# Side-chain swaps in an antibody Fv against the KAT2A bromodomain

The target was the bromodomain of the human histone acetyltransferase KAT2A, a module that recognizes acetylated lysine. The site spanned several loops and adjoining helices, where aromatic rings and prolines lay among many acidic side chains.

Target sequence: KDPDQLYTTLKNLLAQIKSHPSAWPFMEPVKKSEAPDYYEVIRFPIDLKTMTERLRSRYYVTRKLFVADLQRVIANCREYNPPDSEYCRCASALEKFFYFKLKEG

Starting Fv: VH: EVQLVQSGAEVKKPGSSVKVSCKASGGDFRRYITSWVRQAPGQGLEWMGGIIPLLGIINYAQKFQGRVTITADESTSTAYMELSSLRSEDTAVYYCARLLARSYYTDIWGQGTLVTVSS VL: NFMLTQPHSVSESPGKTVTISCTRSSGSIDYKDIYWYQQRPGSAPTTVIYRASRRPSGVPDRFSGSIDSSSNSASLTISGLKTEDEADYYCQSYDAGKRRGVFGGGTKLTVL

This is the structural model for those sequences.
């Protein structure tokens, strides 16, 4: 596959994900001041800002790497937060959205 | 250093309303959850409701639905709780508490506001 | 819809260990939303345990918390009891479905 075509596709997808109303919990790394134990519980943190930096540096040489990071955003949220919390509700809505967008194209 | 400073004690008649303020010093007021909890004399803690200013989300305990109004003023970092149609059973100390957004850890409680409803 | 049940009171001598239970009536207890508060007479509560077992900065390590899934309960354990530990202790769980906190009824700890 054309590397520049993949880059453009993933850039557009990430922009749509970041614009989603349920993306707000995942926009930046979790602040320790808001969750003092977060980085003791979550061993492989990831967020949408870090994904943006990885995209810019061409880390996503495959679609699979990009999807894996998105899945980890969701999985980390479910590991840390209570199941029916506002954060887990956002995670489920965002997950539904990005799987829908992945099917489109 | 973050502190929650509440308004002073109030004495109210049945049927009236009370509005308690809770001013936060420091931190990003929008990102914290402000919770309201009351404690009647000799009784346990009772959750009344909370507000997440960043999301515009306000939740009330069902017991207080229709009588309680929780608001926030981001420009002054102040949350408010108003309880209407007061009864003698509403005599209690009313606390505001700050919950960290991600962990729901309550790191600061206000000093409490005694509201006395005298018949 | 669930309740948190605590013993009404517990007592123990200075230097000893006490455990206060907090049993959830329905639905599985989850460490992510269990909190413990200490309230001394005339004072606002303070957090001594969050997320079942984590201690806030400044809370002595003689305070610890745990979960027992088989009994659907959480426990607050205070070792090396001091007279200053005499207080009311409340467990809390956040009911994410109804977006509200659920408090246990509280436990009066007497240090004799």
């Amino acid at each position: 596959k054309d590397p520049d075509q993949l880059y453009t596709t993933l850039k557009n997808l990430l922009a749509q994900i970041k614009s989603h109303p349920s993306a707000w919990p995942f926009m930046e790394p979790v602040k320790k001041s808001e969750a003092p134990d977060y980085y003791e519980v979550i061993r492989f943190p990831i967020d949408l800002k870090t994904m943006t930096e990885r995209l810019r540096s061409r880390y996503y040489v495959t679609r699979k790497l990009f999807v894996a990071d998105l899945q980890r955003v969701i999985a980390n949220c479910r590991e840390y937060n209570p199941p029916d919390s506002e954060y887990c509700r956002c995670a489920s809505a965002l997950e539904k959205f990005f799987y829908f967008k992945l099917k489109e194209g | 250093e973050v502190q929650l400073v509440q308004s002073g004690a109030e004495v109210k008649k049945p049927g009236s309303s009370v509005k308690v303020s809770c001013k936060a010093s420091g931190g990003d007021f929008r990102r914290y959850i402000t919770s309201w909890v009351r404690q009647a004399p000799g009784q346990g803690l009772e959750w009344m409701g909370g507000i997440i200013p960043l999301l515009g989300i306000i939740n009330y305990a069902q017991k207080f639905q229709g009588r309680v109004t929780i608001t926030a003023d981001e420009s002054t970092s102040t949350a408010y709780m108003e309880l209407s149609s007061l009864r003698s059973e509403d005599t209690a100390v009313y606390y505001c508490a700050r919950l960290l957004a991600r962990s729901y850890y309550t790191d600061i409680w206000g000093q409490g506001t005694l509201v006395t409803v005298s018949s | 819809n669930f309740m948190l049940t605590q013993p009404h009171s517990v007592s123990e001598s200075p230097g000893k260990t006490v455990t206060i239970s907090c049993t959830r009536s329905s639905g599985s207890i989850d460490y992510k939303d269990i909190y413990w508060y200490q309230q001394r007479p005339g004072s606002a509560p303070t957090t001594v345990i969050y997320r079942a077992s984590r201690r806030p900065s400044g809370v002595p390590d003689r305070f610890s918390g745990s979960i027992d899934s088989s009994s659907n309960s959480a426990s607050l354990t205070i070792s090396g009891l001091k007279t200053e530990d005499e207080a009311d202790y409340y467990c809390q769980s956040y009911d994410a479905g109804k977006r509200r906190g659920v408090f246990g009824g509280g436990t009066k700890l007497t240090v004799l």

All structures and effects described here came from computation, and none was measured in an experiment. Binder residues carry HC (heavy chain) or LC (light chain) and are numbered sequentially along each chain; residues without a prefix belong to the target. Each mutant was built on and compared with the working design, the best one up to that point.

## LC Y50K and LC R54N

Together, LC Y50K and LC R54N caused a large predicted loss against the starting Fv. LC Tyr50, in the framework, had rested against Pro36 and Asp37, while LC Arg54 in CDR-L2 had formed salt bridges with Asp37 and Glu40. The mutant could not be placed reliably on the target, so its contacts were unknown. Removing both an aromatic surface and a charge partner for this acidic patch was a plausible cause, but the blame could not be divided between the swaps.

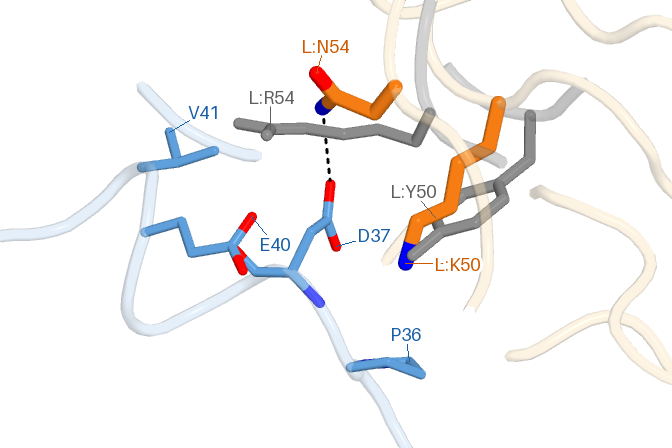
LC Y50K and LC R54N near Pro36, Asp37, Glu40 and Val41, with old side chains in gray, new ones in orange and target residues in blue. Only one of the repeated predictions is pictured each time, with dashes for its possible hydrogen bonds; some don't hold up in repeat predictions, and the text doesn't count them.

## HC A101E

The CDR-H3 swap HC A101E gave a predicted loss. HC Ala101 had touched Glu34 and hydrogen-bonded through its backbone to Tyr87. Glutamate kept that bond and added one from its side chain to Tyr87, but it brought a negative charge close to Glu34. The backbone bond between HC Ser103 and Glu34 also disappeared. Repulsion between the carboxylates probably outweighed the new bond, and the swap was dropped.

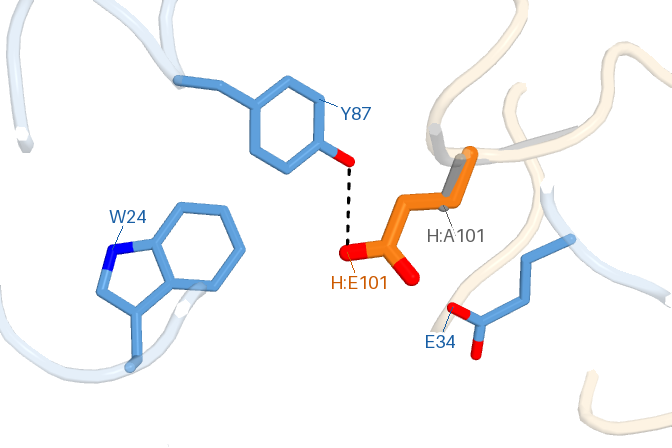
HC A101E with target residues Trp24, Glu34 and Tyr87.

## LC A96S and LC R99L

Pairing LC A96S with LC R99L in CDR-L3 left the prediction about level, and neither was kept. LC Ala96 had lain against Asp84 and Ser85, whereas serine only grazed Pro82 and Ser85. Leucine made no lasting contact, giving up the salt bridge from LC Arg99 to Glu86. That arginine had also sat near the positive Arg89, so an attraction and a repulsion may have been removed together.

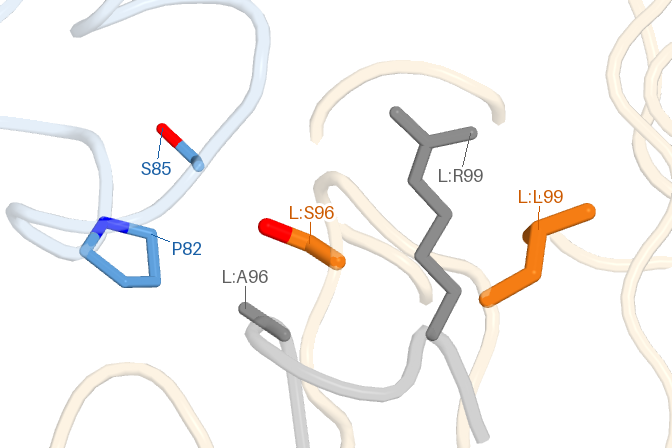
LC A96S and LC R99L with target residues Pro82 and Ser85, the old binder superimposed on the new pose.

## LC G97H

LC G97H, also in CDR-L3, produced neither a predicted gain nor a loss. Histidine preserved the backbone hydrogen bond to Arg89 and added contact with Asp84. Meanwhile, HC Ser103 lost its hold on Glu34 and Ala35, and HC Tyr104 traded Tyr87 for Pro82. These shifts may have cancelled out, and glycine stayed.

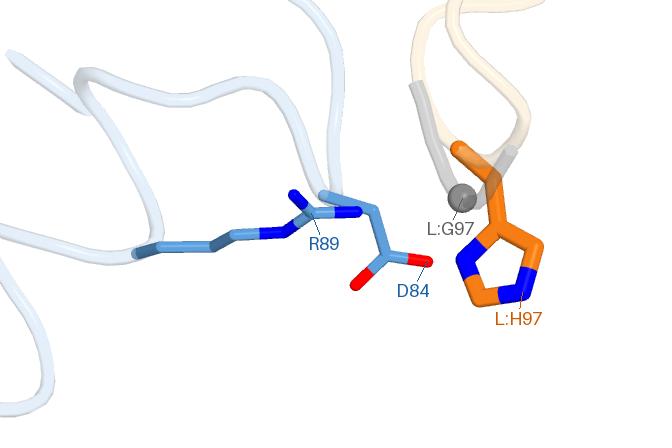
LC G97H beside target residues Asp84 and Arg89.

## HC L55Y and HC L100A

The mutant carrying HC L55Y and HC L100A was predicted to roughly match the working design and was not adopted. In CDR-H2, tyrosine leaned on Trp24 as HC Leu55 had. In CDR-H3, shortening HC Leu100 to alanine kept the contact with Glu34 but lost Pro36. Elsewhere, HC Arg31 gained a salt bridge to Glu28, while HC Arg102 and HC Tyr104 came away from Tyr87. Both swaps may have been harmless, or one may have offset the other.

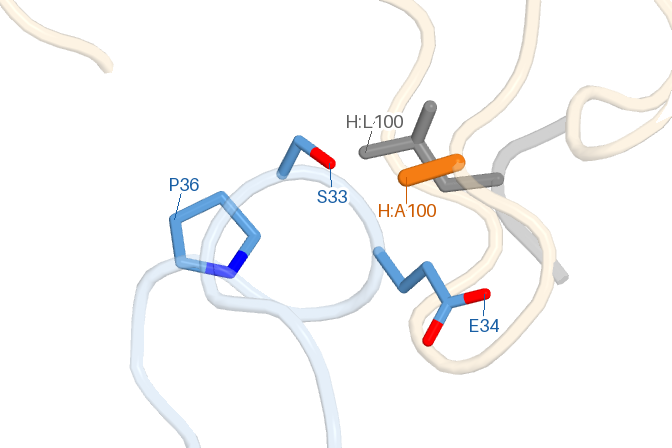
HC L100A with target residues Ser33, Glu34 and Pro36.

## HC A101Q

HC A101Q brought a predicted gain and entered the working design. Glutamine gave up alanine's contact with Glu34, retained the backbone bond to Tyr87 and added a side-chain hydrogen bond to the same tyrosine. Glutamate had bonded to Tyr87 in this way too, which suggested that the neutral amide did better because it put no negative charge beside Glu34.

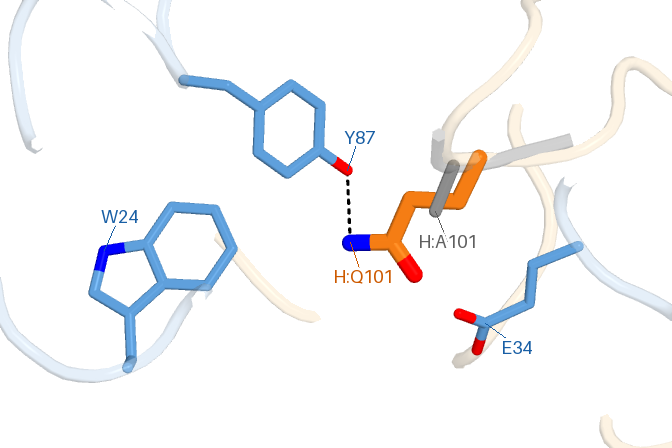
HC A101Q among target residues Trp24, Glu34 and Tyr87.

## HC L55E

A predicted loss followed from HC L55E. Leucine had offered a nonpolar surface to Trp24, but glutamate left that ring and lay against Glu86, another acid. The salt bridge from HC Arg31 to Glu34 and the backbone bond from HC Gln101 to Tyr87 were lost as well. Exchanging a hydrophobic contact for charge repulsion was the likely cost.

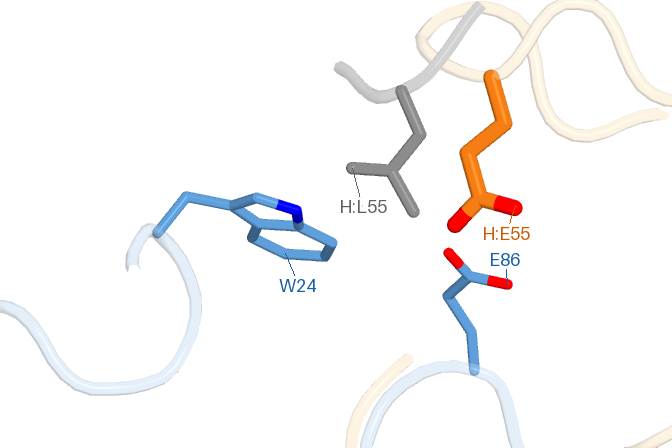
HC L55E next to target residues Trp24 and Glu86.

## HC L55V

HC L55V came out as a predicted loss, so leucine remained. Valine still touched Trp24, although HC Gln101 lost its side-chain bond to Tyr87. The shorter, beta-branched residue may have fitted the ring less well than leucine or tyrosine, but the local contacts did not clearly explain the result.

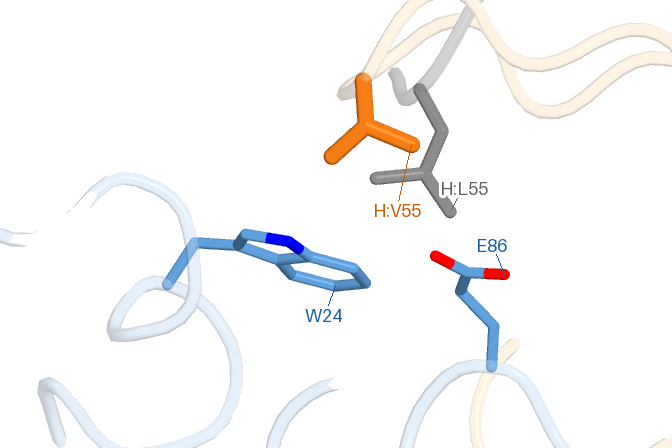
HC L55V with target residues Trp24 and Glu86.

## HC I52W and LC D33L

Combining HC I52W with LC D33L yielded a predicted gain, and both were carried forward. HC Ile52 in CDR-H2 had made no stable contact, whereas the larger tryptophan reached Trp24, Glu86 and Tyr87. In CDR-L1, LC Asp33 had only brushed Pro82, and leucine settled against its ring. HC Leu55 also picked up Glu86, while the backbone bonds from HC Gln101 to Tyr87 and from HC Ser103 to Glu34 were lost. Each swap placed nonpolar surface against target rings, so either or both could have supplied the benefit.

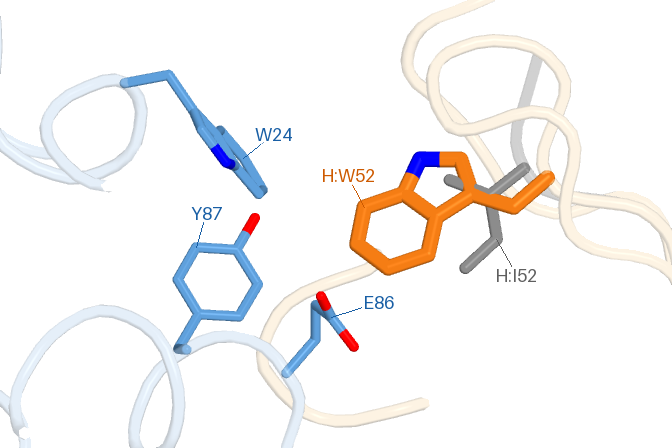
HC I52W with target residues Trp24, Glu86 and Tyr87.

## HC Q101A

HC Q101A, a return to the starting residue, gave a predicted gain and was kept. By this stage glutamine lay against Tyr87 without hydrogen-bonding to it, and alanine made only a glancing contact there. The contacts alone did not account for the gain. Possibly, with HC Trp52 now against Tyr87, glutamine had become a flexible polar group with no bond to repay the cost of confining it. The value of a side chain here depended on the rest of the design.

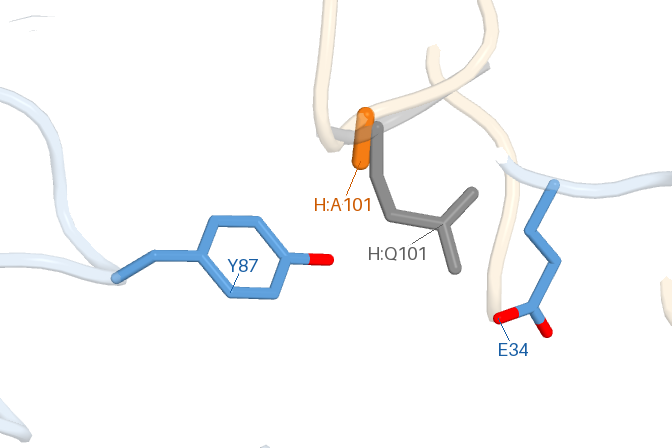
HC Q101A near target residues Glu34 and Tyr87.

## LC D30N

The prediction was essentially unchanged by LC D30N, which was set aside. This CDR-L1 aspartate had only skimmed Pro82 and Pro83, and asparagine made no persistent contact, consistent with a peripheral position. The salt bridges from LC Arg54 to Glu40 and from LC Arg99 to Glu86 vanished without evident cost, hinting that neither was essential.

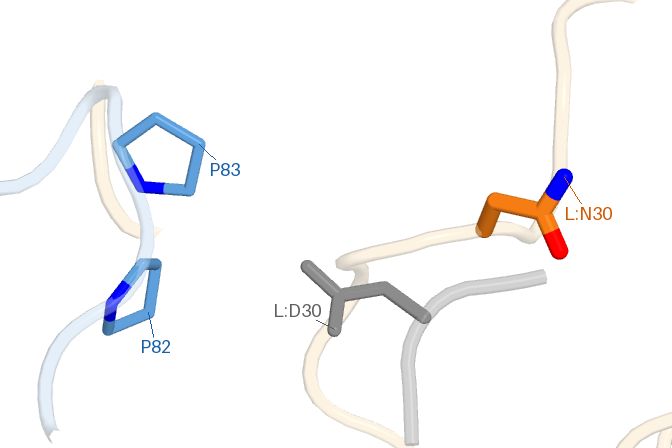
LC D30N beside target residues Pro82 and Pro83.

## HC W52Y

HC W52Y resulted in a predicted loss. Tyrosine formed a hydrogen bond to Tyr87 but did not reproduce tryptophan's packing across Trp24, Glu86 and Tyr87. The broad face of the indole appeared to be worth more here than a smaller ring with a polar bond, and tryptophan was retained.

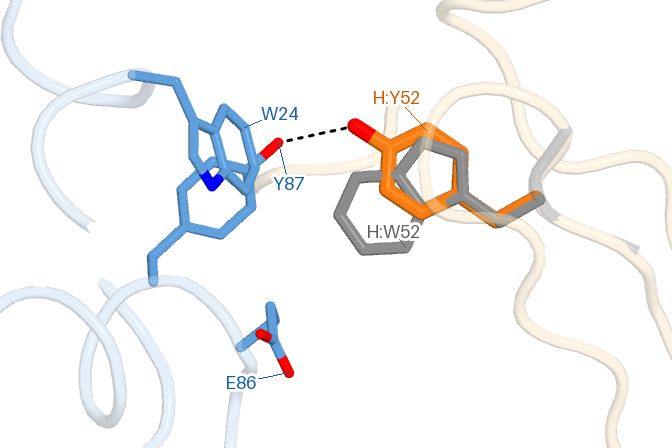
HC W52Y among target residues Trp24, Glu86 and Tyr87.

## HC R102T

With HC R102T in CDR-H3, the outcome was a predicted loss. Arginine had reached the backbone of Pro25 with a hydrogen bond while lying along Val30 and Tyr87. Threonine kept contact with Tyr87 and bonded to the backbone of Glu34 instead. It was probably too short to fill the space toward Pro25 and Val30, and the working design kept arginine.

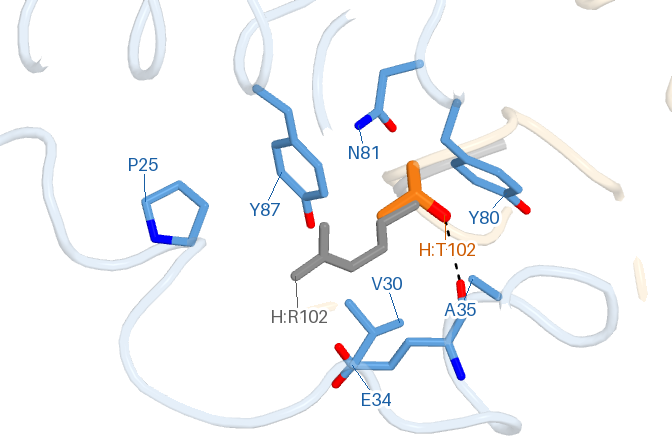
HC R102T with target residues Pro25, Val30, Glu34, Ala35, Tyr80, Asn81 and Tyr87.

## LC R54Q

LC R54Q led to a predicted loss and was discarded. Glutamine still rested against Asp37 but, being neutral, could not replace arginine's salt bridges to Asp37 and Glu40. This pointed to positive charge as the useful feature, in line with the earlier double mutant containing LC R54N.

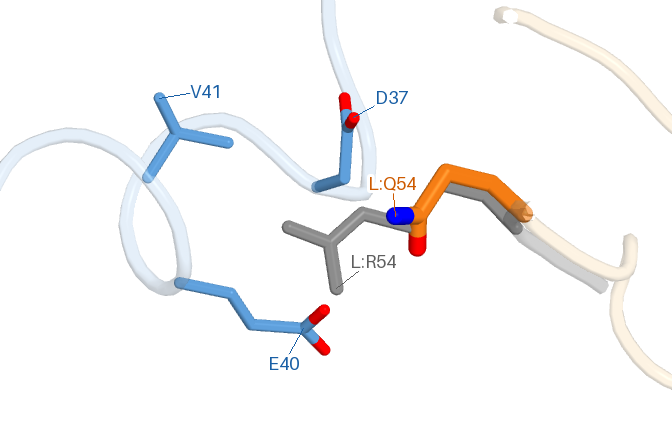
LC R54Q near target residues Asp37, Glu40 and Val41.

## HC W52Q

The HC W52Q mutant showed a predicted loss. Glutamine held none of tryptophan's contacts with Trp24, Glu86 and Tyr87, and HC Leu55 parted from Glu86. Taken with the tyrosine mutant, this suggested that the position needed a large, flat side chain and that tryptophan contributed in its own right.

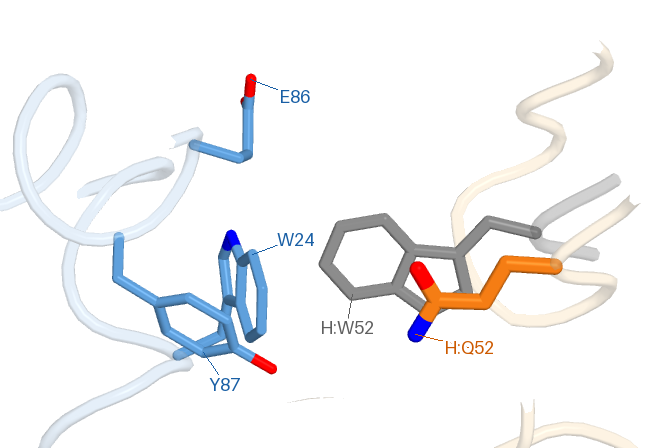
HC W52Q with target residues Trp24, Glu86 and Tyr87.

## LC R99L

On its own, LC R99L made no appreciable predicted difference, and arginine stayed. Leucine again failed to engage the target, removing both the salt bridge to Glu86 and the like charge near Arg89. This supported the idea that the bridge had little net value in such mixed surroundings. The links from HC Arg102 to Pro25 and from LC Arg54 to Glu40 also went, while HC Arg102 found a hydrogen bond to Asn81.

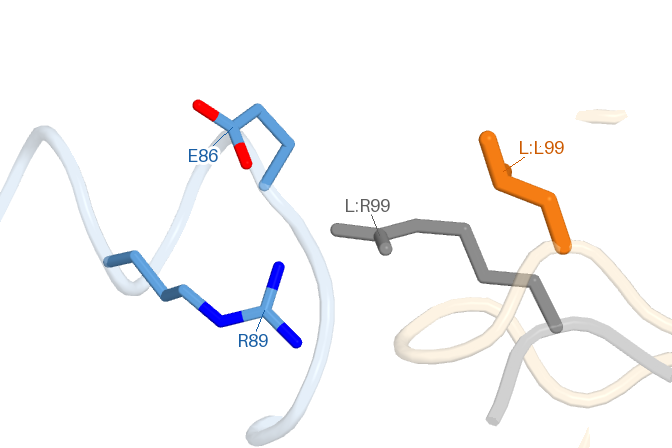
LC R99L beside target residues Glu86 and Arg89.

## LC K98S and LC R99N

LC K98S together with LC R99N produced a predicted loss, leaving the working design as it was. Neither LC Lys98 nor its replacement held a contact with the target, and asparagine lost the Glu86 salt bridge just as leucine had. HC Tyr104 even gained hydrogen bonds to Asn81 and Ser85, so the contacts offered no clear explanation. Removing two positive charges near an acidic surface, or altering the shape of CDR-L3, might have been responsible.

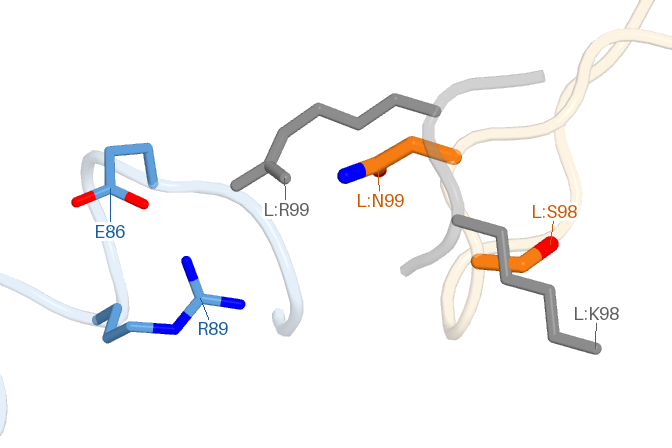
LC K98S and LC R99N with target residues Glu86 and Arg89.

## The final design

The best design overall was the one reached with HC Q101A. It differed from the starting Fv only by HC I52W and LC D33L, and it showed a large predicted gain over that start. Its interface was modelled with moderate confidence.

Final Fv: VH: EVQLVQSGAEVKKPGSSVKVSCKASGGDFRRYITSWVRQAPGQGLEWMGGIWPLLGIINYAQKFQGRVTITADESTSTAYMELSSLRSEDTAVYYCARLLARSYYTDIWGQGTLVTVSS VL: NFMLTQPHSVSESPGKTVTISCTRSSGSIDYKLIYWYQQRPGSAPTTVIYRASRRPSGVPDRFSGSIDSSSNSASLTISGLKTEDEADYYCQSYDAGKRRGVFGGGTKLTVL

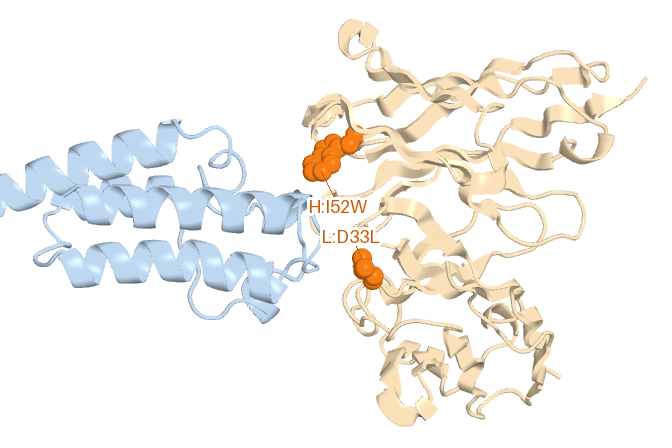
The whole final complex, with the target in pale blue, the binder in pale orange and the side chains changed by HC I52W and LC D33L as orange spheres.

## What the predictions favored for this target

The predictions favored broad nonpolar coverage of Trp24 and Tyr87. That meant tryptophan at HC position 52, ahead of tyrosine or glutamine, supported by HC Leu55. In CDR-H3 they favored the long reach of HC Arg102 toward Pro25 and Val30 and, once HC Trp52 and LC Leu33 were present, a small alanine at HC position 101.

On the light chain, they favored a positive side chain facing Asp37 and Glu40, supplied by LC Arg54. LC Leu33 covered Pro82, though its contribution was never isolated. LC Arg51 paired with Asp37, and LC Lys32 bonded to the backbone of Arg78, Glu79 and Asn81, but neither was varied. LC positions 30, 96, 97 and 99 each tolerated a swap without benefit.

The changes to avoid, by these predictions, were placing acids beside Glu34 or Glu86, shortening HC Trp52, HC Leu55 or HC Arg102, neutralizing LC Arg54, especially while also replacing LC Tyr50, and removing LC Lys98 and LC Arg99 together.